Q: The target is Arabidopsis thaliana vacuolar protein sorting-associated protein 28 homolog 1 (VPS28-1): MEVKLWNDKREREMYENFAELYAIIKATEKLEKAYIRDLISPSEYETECQKLIVHFKTLSASLKDMVPNIERFAETYKMDCSAAVYRLVTSGVPATVEHRAAASASTSSSASVVAECVQNFITSMDSLKLNMVAVDQVYPLLSDLSASLNKLSILPPDFEGKIKMKEWLLRLSKMGASDELTEQQARQLHFDLESSYNSFMAALPNAGN

The starting binder is an antibody Fv: VH: QVQLVQSGAEVKKPGASVKVSCKASGYTFRVYGINWVRQAPGQGLEWMGWISALEGGTDYAQKVQGRVTMTADTSTSTAYMDLRSLRSDDTAVYYCARDRGFLPYYGMDVWGQGTTVTVSS VL: DIVMTQTPLSLSVTPGQPASISCKSSQSLLSNDGKTYLYWYLQKPGQPPQLLIYEVSNRFSGVPDRFSGSGSGTDFTLKISRVEAEDVGIYYCMQSVKLPLTFGQGTKVEIK

Predicted starting complex, target first:
Amino acid sequence: MEVKLWNDKREREMYENFAELYAIIKATEKLEKAYIRDLISPSEYETECQKLIVHFKTLSASLKDMVPNIERFAETYKMDCSAAVYRLVTSGVPATVEHRAAASASTSSSASVVAECVQNFITSMDSLKLNMVAVDQVYPLLSDLSASLNKLSILPPDFEGKIKMKEWLLRLSKMGASDELTEQQARQLHFDLESSYNSFMAALPNAGN
Amino acid sequence: QVQLVQSGAEVKKPGASVKVSCKASGYTFRVYGINWVRQAPGQGLEWMGWISALEGGTDYAQKVQGRVTMTADTSTSTAYMDLRSLRSDDTAVYYCARDRGFLPYYGMDVWGQGTTVTVSS
Amino acid sequence: DIVMTQTPLSLSVTPGQPASISCKSSQSLLSNDGKTYLYWYLQKPGQPPQLLIYEVSNRFSGVPDRFSGSGSGTDFTLKISRVEAEDVGIYYCMQSVKLPLTFGQGTKVEIK
Repeated sequence: MEVKLWNDKREREMYENFAELYAIIKATEKLEKAYIRDLISPSEYETECQKLIVHFKTLSASLKDMVPNIERFAETYKMDCSAAVYRLVTSGVPATVEHRAAASASTSSSASVVAECVQNFITSMDSLKLNMVAVDQVYPLLSDLSASLNKLSILPPDFEGKIKMKEWLLRLSKMGASDELTEQQARQLHFDLESSYNSFMAALPNAGN
Repeated sequence: QVQLVQSGAEVKKPGASVKVSCKASGYTFRVYGINWVRQAPGQGLEWMGWISALEGGTDYAQKVQGRVTMTADTSTSTAYMDLRSLRSDDTAVYYCARDRGFLPYYGMDVWGQGTTVTVSS
Repeated sequence: DIVMTQTPLSLSVTPGQPASISCKSSQSLLSNDGKTYLYWYLQKPGQPPQLLIYEVSNRFSGVPDRFSGSGSGTDFTLKISRVEAEDVGIYYCMQSVKLPLTFGQGTKVEIK
């Protein structure tokens, strides 16, 4: 039996998040290489890359005091992941999104807001899958999502996602910061996020074309 | 009180090994990196390497690569530096120093008192 | 490896007078995160080094305000506005933008 003085739940979570950060950087490097080599469609690439970027942001925030500079992390562990570091740290968006923004220089602000909305939807849904159900973990995610949706003028003021996220934010504001969503609440929030995300994607003119 | 306390002075012959200990107290050992720095008599400071107290990852200076092993024991909050195949030019004061961060980039804010290692024939 | 060059290697200063130490690096110490990884240490006689300045210009806890750091890119300066007897020792600059960590040769400051 190992020394079980690894009793501290927080200590174990830090180690697990550290290992996950390493894995995300590696996975992103492989995904970037697959995209460059035409081994994955632009649509599949964009979806998977966005998931990795979102997960990366969550983990890097949790590890901010330990790993404030991701490039130095990759250098120290000799990861040889320059494409991943550029994608995750410098760009913050998939290559497909970056290329569309460059092609639409006069309208780049609109594309940026759409990308922000997608990123916030995926961040919120993925965080729930990781069992991040404490109010102080969930509230900022939904606040960011709601704010990004309000920036996008093509969405009507009664857009489903705006309404549902506002209702959730109000509900969470009445709870304590360390309170957790019940299993039923977490399932409902996940459903509301997925439904709102699908409606959002359907409301976009020519998304993915 | 945050401090690093090192093992005592050592006198060694060429070809031998030395293991210097560095006991940490007053802070959470696993979340700060430990650097090892040496100083030959009358000379400047030379970085030897770094160890992660969390997972044991290391990075060593090229000059000592292959002769040095750095380890950490989280149950005792102690870092170790084992330098093998000693040469006369390894005579120095060896310091352990806590990095301000987990990785070895943020400055060394707490230093051990130093361990004098003398290698003489 | 990034070479750190300090000048002068030795200073003799009348108490209460200013002192200035230059540190030049063979490469830029600016990282892509916008930070510059340059540090200053003081090693007093018979003591281990102690951190004075981190990230070019930030005084470490307990360091008197007569110490100030400045510079950018490859050129850096440590200034002591009024040298006191307790400031005697060897001053080292260090870079941490790239492993291995490297130090300047040291500048010995003495009271005259």

Where do they meet?

A: On a mostly helical surface. VH contacts target Glu11, Met14, Tyr15 and Phe18, plus several residues from Met66 to Lys78, while VL meets target Asn69, Glu71 and Arg72. Binder residues are labelled VH or VL, and numbering is sequential along each chain. Every structure and change in binding here is a prediction, not a measurement.

Q: Taking the start as the reference, what do VH Phe102Val and VL Val97Met do?

A: Predicted binding is about the same, so the reference stays. VH Phe102 in CDR-H3 rests against target Phe18 and Met66, and VL Val97 in CDR-L3 hydrogen-bonds through its backbone to target Arg72. The variant has no reliable pose to explain why the pair is tolerated.

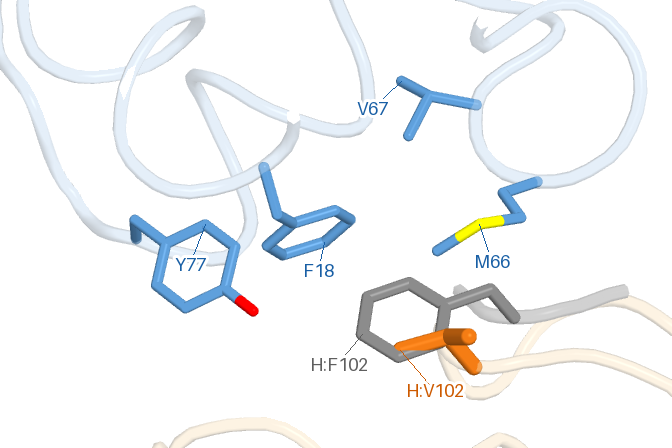
VH Phe102Val, with the old side chain gray, the new one orange, and target Phe18, Met66, Val67 and Tyr77 blue. These views use one predicted model apiece and draw its polar contacts as dashes; a bond that most other predictions lack is treated as absent in the text.

Q: What about VL Tyr37Asp with VL Leu99Asn?

A: This variant is predicted to bind more weakly. VL Tyr37 in CDR-L1 lies against target Arg72, whereas VL Leu99 makes no steady contact. Losing the ring may be the cost, but the new pose is uncertain and neither substitution is isolated.

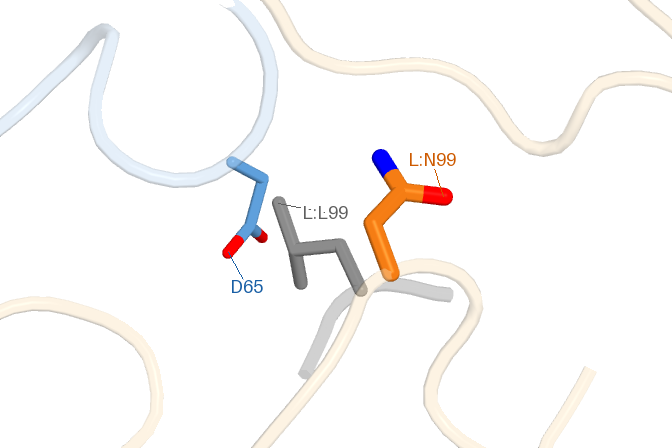
VL Leu99Asn and target Asp65, with the old binder overlaid on the new pose.

Q: And VH Val31Arg with VL Val97Ile?

A: The calculation favors the pair, which becomes the reference. VL Ile97 keeps the backbone bond to target Arg72. In CDR-H1, VH Val31 packs against target Met14, while the arginine replacing it sits near target Arg10. Like charges normally repel, so these contacts do not explain the gain.

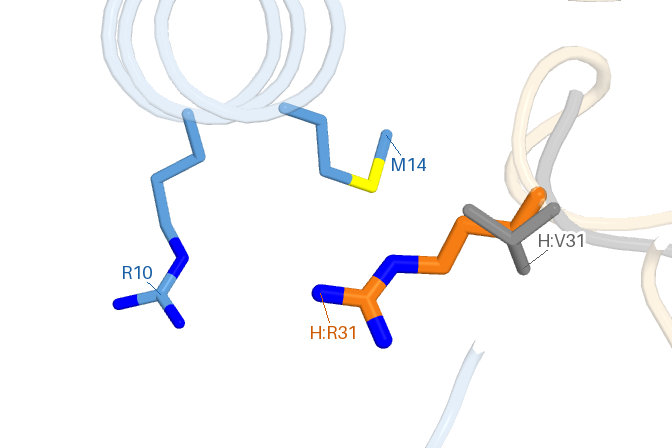
VH Val31Arg with target Arg10 and Met14.

Q: How does VH Trp50Leu fare with VL Ile97Val?

A: Predicted binding is much weaker. VH Trp50 in CDR-H2 covers target Thr76 and Tyr77, a surface leucine may be too small to span. However, VL position 97, which bonds to target Arg72, also reverts, and there is no dependable pose to help separate the effects.

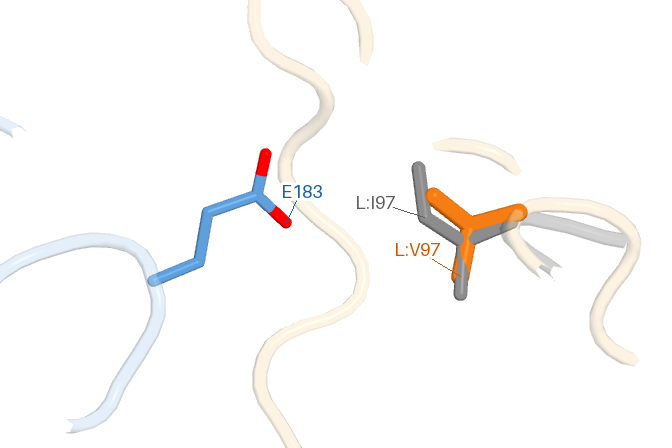
VL Ile97Val and target Glu183, with the old binder overlaid on the new pose.

Q: What does VH Phe102Ser do alone?

A: It is predicted to weaken binding greatly. The phenylalanine nestles among target Phe18, Met66 and Tyr77. The variant cannot be placed confidently, but small, polar serine probably suits that hydrophobic patch poorly. Valine's tolerance in the earlier pair suggests that nonpolar character matters more than the ring itself.

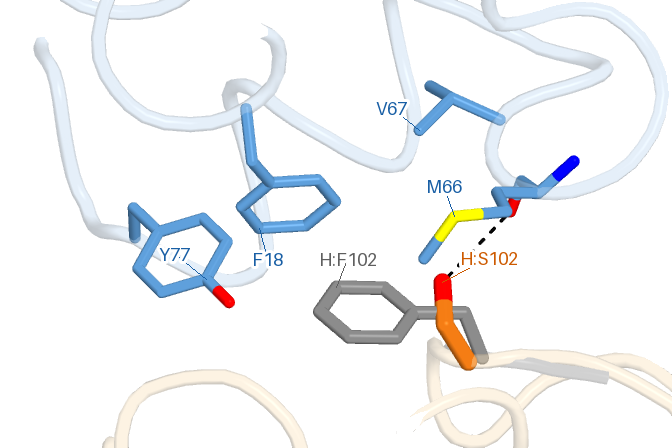
VH Phe102Ser with target Phe18, Met66, Val67 and Tyr77.

Q: And VH Pro104Trp?

A: The calculation strongly disfavors it. The proline only grazes target Thr76, and the variant's pose is unresolved. Proline may hold CDR-H3 in shape, or tryptophan may be too bulky here.

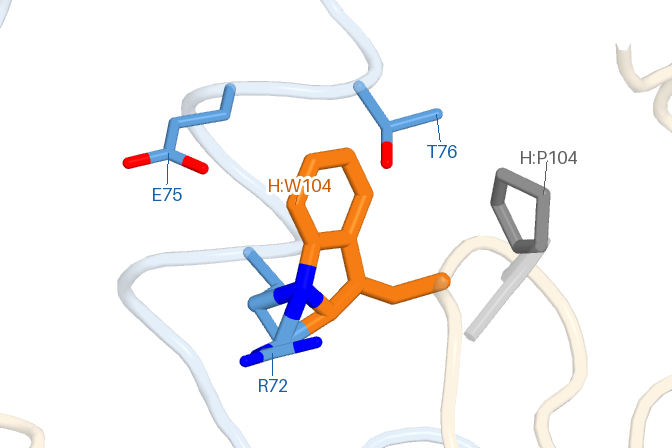
VH Pro104Trp with target Arg72, Glu75 and Thr76.

Q: What happens with VL Asp33Ser?

A: The variant is predicted to bind far more weakly. This CDR-L1 aspartate hydrogen-bonds to target Asn69. Shorter, uncharged serine may fail to keep that bond, though no trustworthy pose confirms it.

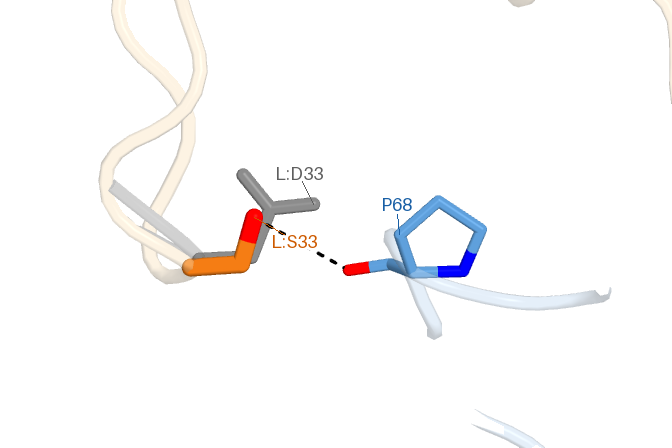
VL Asp33Ser and target Pro68, with the old binder overlaid on the new pose.

Q: How about VH Asp59Gln?

A: It is predicted to strengthen binding and joins the reference. This CDR-H2 position trades a salt bridge with target Lys78 for a hydrogen bond to the backbone of target Thr76, plausibly through glutamine's longer reach. VH Arg31 also leaves target Arg10 behind, bonding to the backbone of target Asp65 and packing against Met66. VH Leu54 gains contact with target Met14, while VH Tyr106 loses target Pro68. The benefit may therefore be spread across the interface.

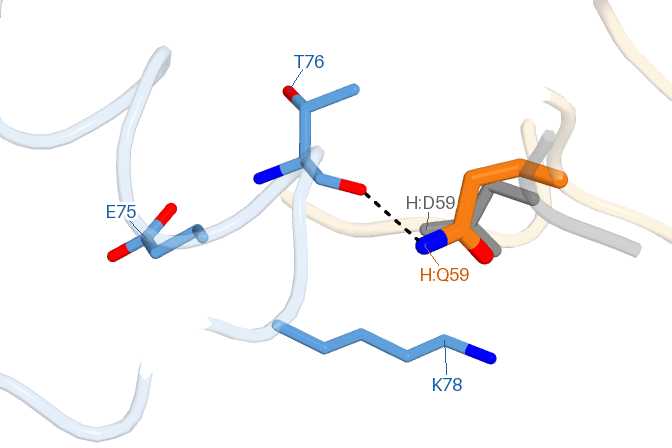
VH Asp59Gln with target Glu75, Thr76 and Lys78.

Q: What of VH Gly101Gln with VL Ser31Asn?

A: Together they are predicted to weaken binding sharply. VH Gly101 has no persistent target contact, and VL Ser31 only brushes target Asn69. With so little contact beforehand and no reliable pose afterward, the loss is unexplained.

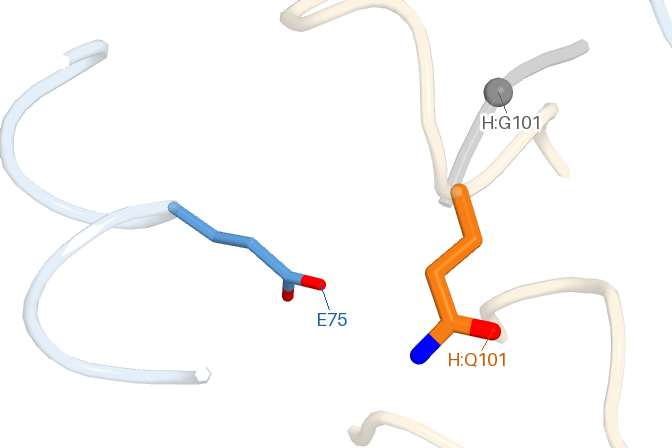
VH Gly101Gln and target Glu75, with the old binder overlaid on the new pose.

Q: And VH Glu55Val with VH Gly101Asp?

A: Predicted binding is weaker. VH Glu55 packs against target Tyr15 and Tyr77 and hydrogen-bonds to the latter. Valine touches target Met1, Val3, Phe18 and Tyr77, but its side chain cannot make that bond. VH Asp101 only skims target Asp65, Met66 and Pro68. Meanwhile, VH Arg30 exchanges its salt bridge with target Glu11 for hydrogen bonds to target Tyr15 and the Lys4 backbone. Either the lost polar contacts or an acid near target Asp65 could be responsible.

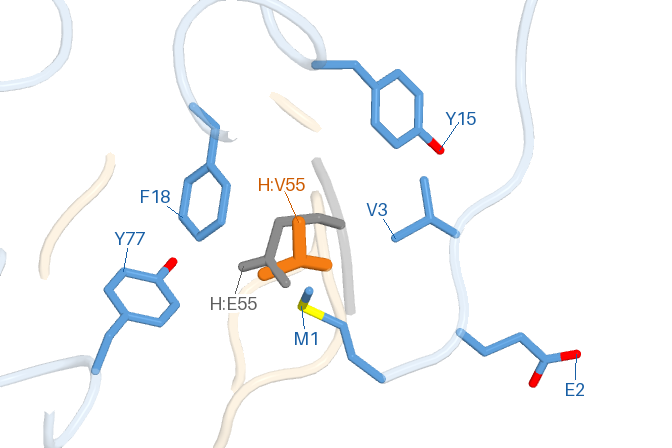
VH Glu55Val with target Met1, Glu2, Val3, Tyr15, Phe18 and Tyr77.

Q: What do VH Leu103Asn and VL Tyr37Thr do?

A: They are heavily disfavored by the calculation. VH Leu103 sits against target Arg72, Phe73 and Thr76, while VL Tyr37 now only lightly touches target Asn69 and Arg72. Losing the leucine's nonpolar packing is a plausible cause, but the pose is uncertain and the tyrosine may matter too.

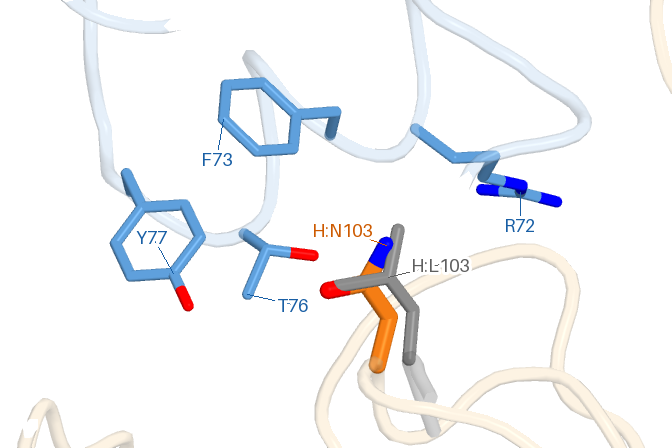
VH Leu103Asn with target Arg72, Phe73, Thr76 and Tyr77.

Q: How does VH Gly57Tyr fare with VH Gly101Asn?

A: This variant is predicted to bind more tightly and becomes the reference. Where glycine hardly reaches target Tyr77, VH Tyr57 lays a ring against it. VH Asn101 adds a hydrogen bond to the backbone of target Asp65, although VH Leu54 loses contact with target Met14. Both new side chains offer something glycine cannot, so either or both may contribute.

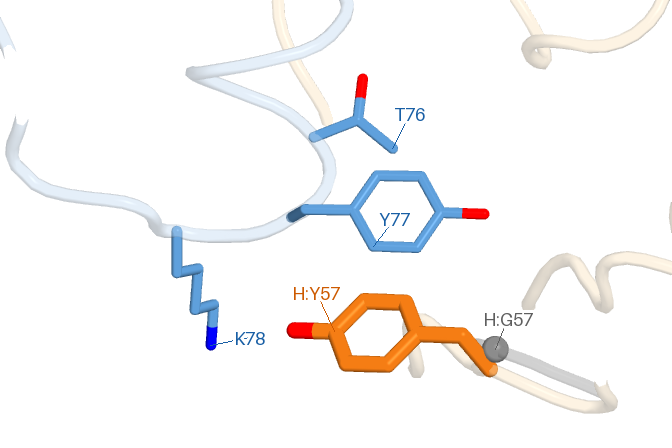
VH Gly57Tyr with target Thr76, Tyr77 and Lys78.

Q: What about VH Arg30Gln with VH Asn101Glu?

A: Predicted binding is far weaker. VH Arg30 packs against target Trp6 and forms a salt bridge with Glu11. Glutamine hydrogen-bonds to that glutamate and touches target Met14, but lacks the charge. VH Glu101 loses the bond to the target Asp65 backbone, as does VH Arg31, which also leaves target Met66, and VH Trp50 parts from target Tyr77. New contacts, including VH Thr74 with target Glu11, apparently fail to compensate. Making the binder more negative beside these target acids may be the problem.

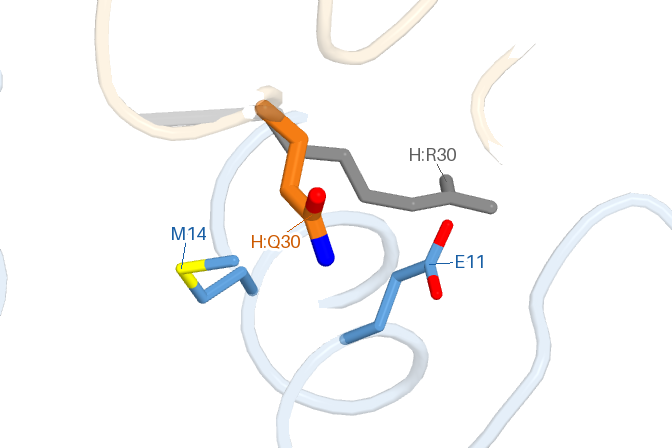
VH Arg30Gln and target Glu11 and Met14, with the old binder overlaid on the new pose.

Q: And VL Lys98Asp?

A: Predicted binding is essentially unchanged, and the reference stays. Both side chains at this CDR-L3 position make only glancing contact with target Arg72, which may be why reversing the charge matters little. VH Tyr57 gains a hydrogen bond to the backbone of target Tyr77 without evident benefit.

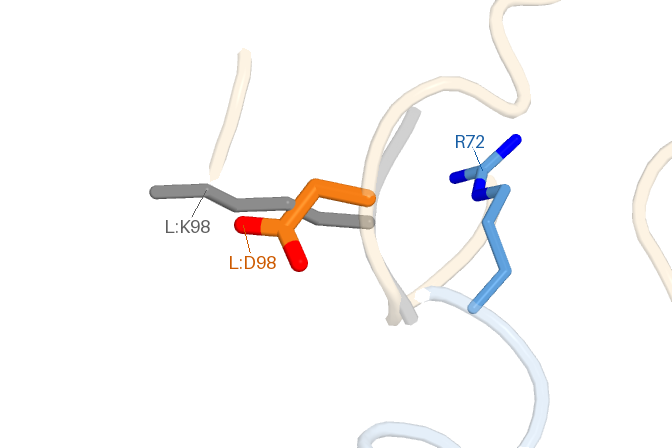
VL Lys98Asp with target Arg72.

Q: Which design ranks best overall?

A: The one carrying VH Val31Arg, Gly57Tyr, Asp59Gln and Gly101Asn with VL Val97Ile. It is predicted to bind much more tightly than the start, and its interface is modelled with moderate confidence.

Its sequence is: VH: QVQLVQSGAEVKKPGASVKVSCKASGYTFRRYGINWVRQAPGQGLEWMGWISALEGYTQYAQKVQGRVTMTADTSTSTAYMDLRSLRSDDTAVYYCARDRNFLPYYGMDVWGQGTTVTVSS VL: DIVMTQTPLSLSVTPGQPASISCKSSQSLLSNDGKTYLYWYLQKPGQPPQLLIYEVSNRFSGVPDRFSGSGSGTDFTLKISRVEAEDVGIYYCMQSIKLPLTFGQGTKVEIK

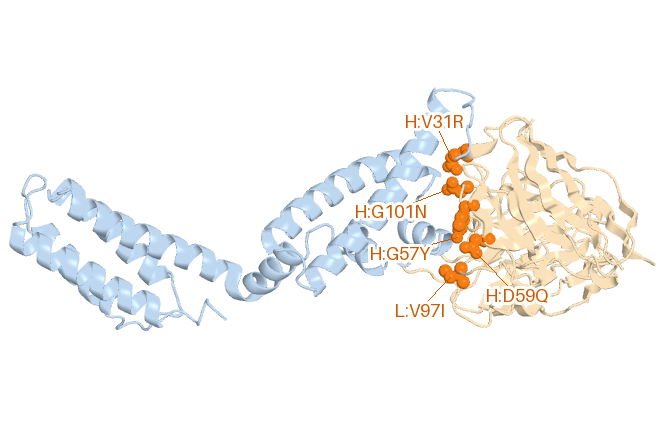
The final complex, with the target pale blue, the binder pale orange and side chains that differ from the start as orange spheres.

Q: What does this target want from a binder?

A: The predictions favor a nonpolar core, with VH Phe102 against target Phe18, Met66 and Tyr77, VH Leu103 against target Phe73, and aromatic VH Trp50 and Tyr57 around target Tyr77.

Around it, they favor matched polar partners: positive VH Arg30 for target Glu11, VH Glu55 for target Tyr77 and VL Asp33 for target Asn69. The target's backbone offers more hydrogen bonds, at Thr76 for VH Gln59 and at Asp65 for VH Arg31 and Asn101. Target Arg72 is held by VL Tyr37 and the CDR-L3 backbone.

The calculations argue against serine at VH 102 or VL 33, and against tryptophan in place of VH Pro104. Less certainly, because the evidence comes from paired substitutions, they discourage glutamine or an acid at VH 101, losing the charge at VH 30, and shrinking VH Trp50 or VL Tyr37.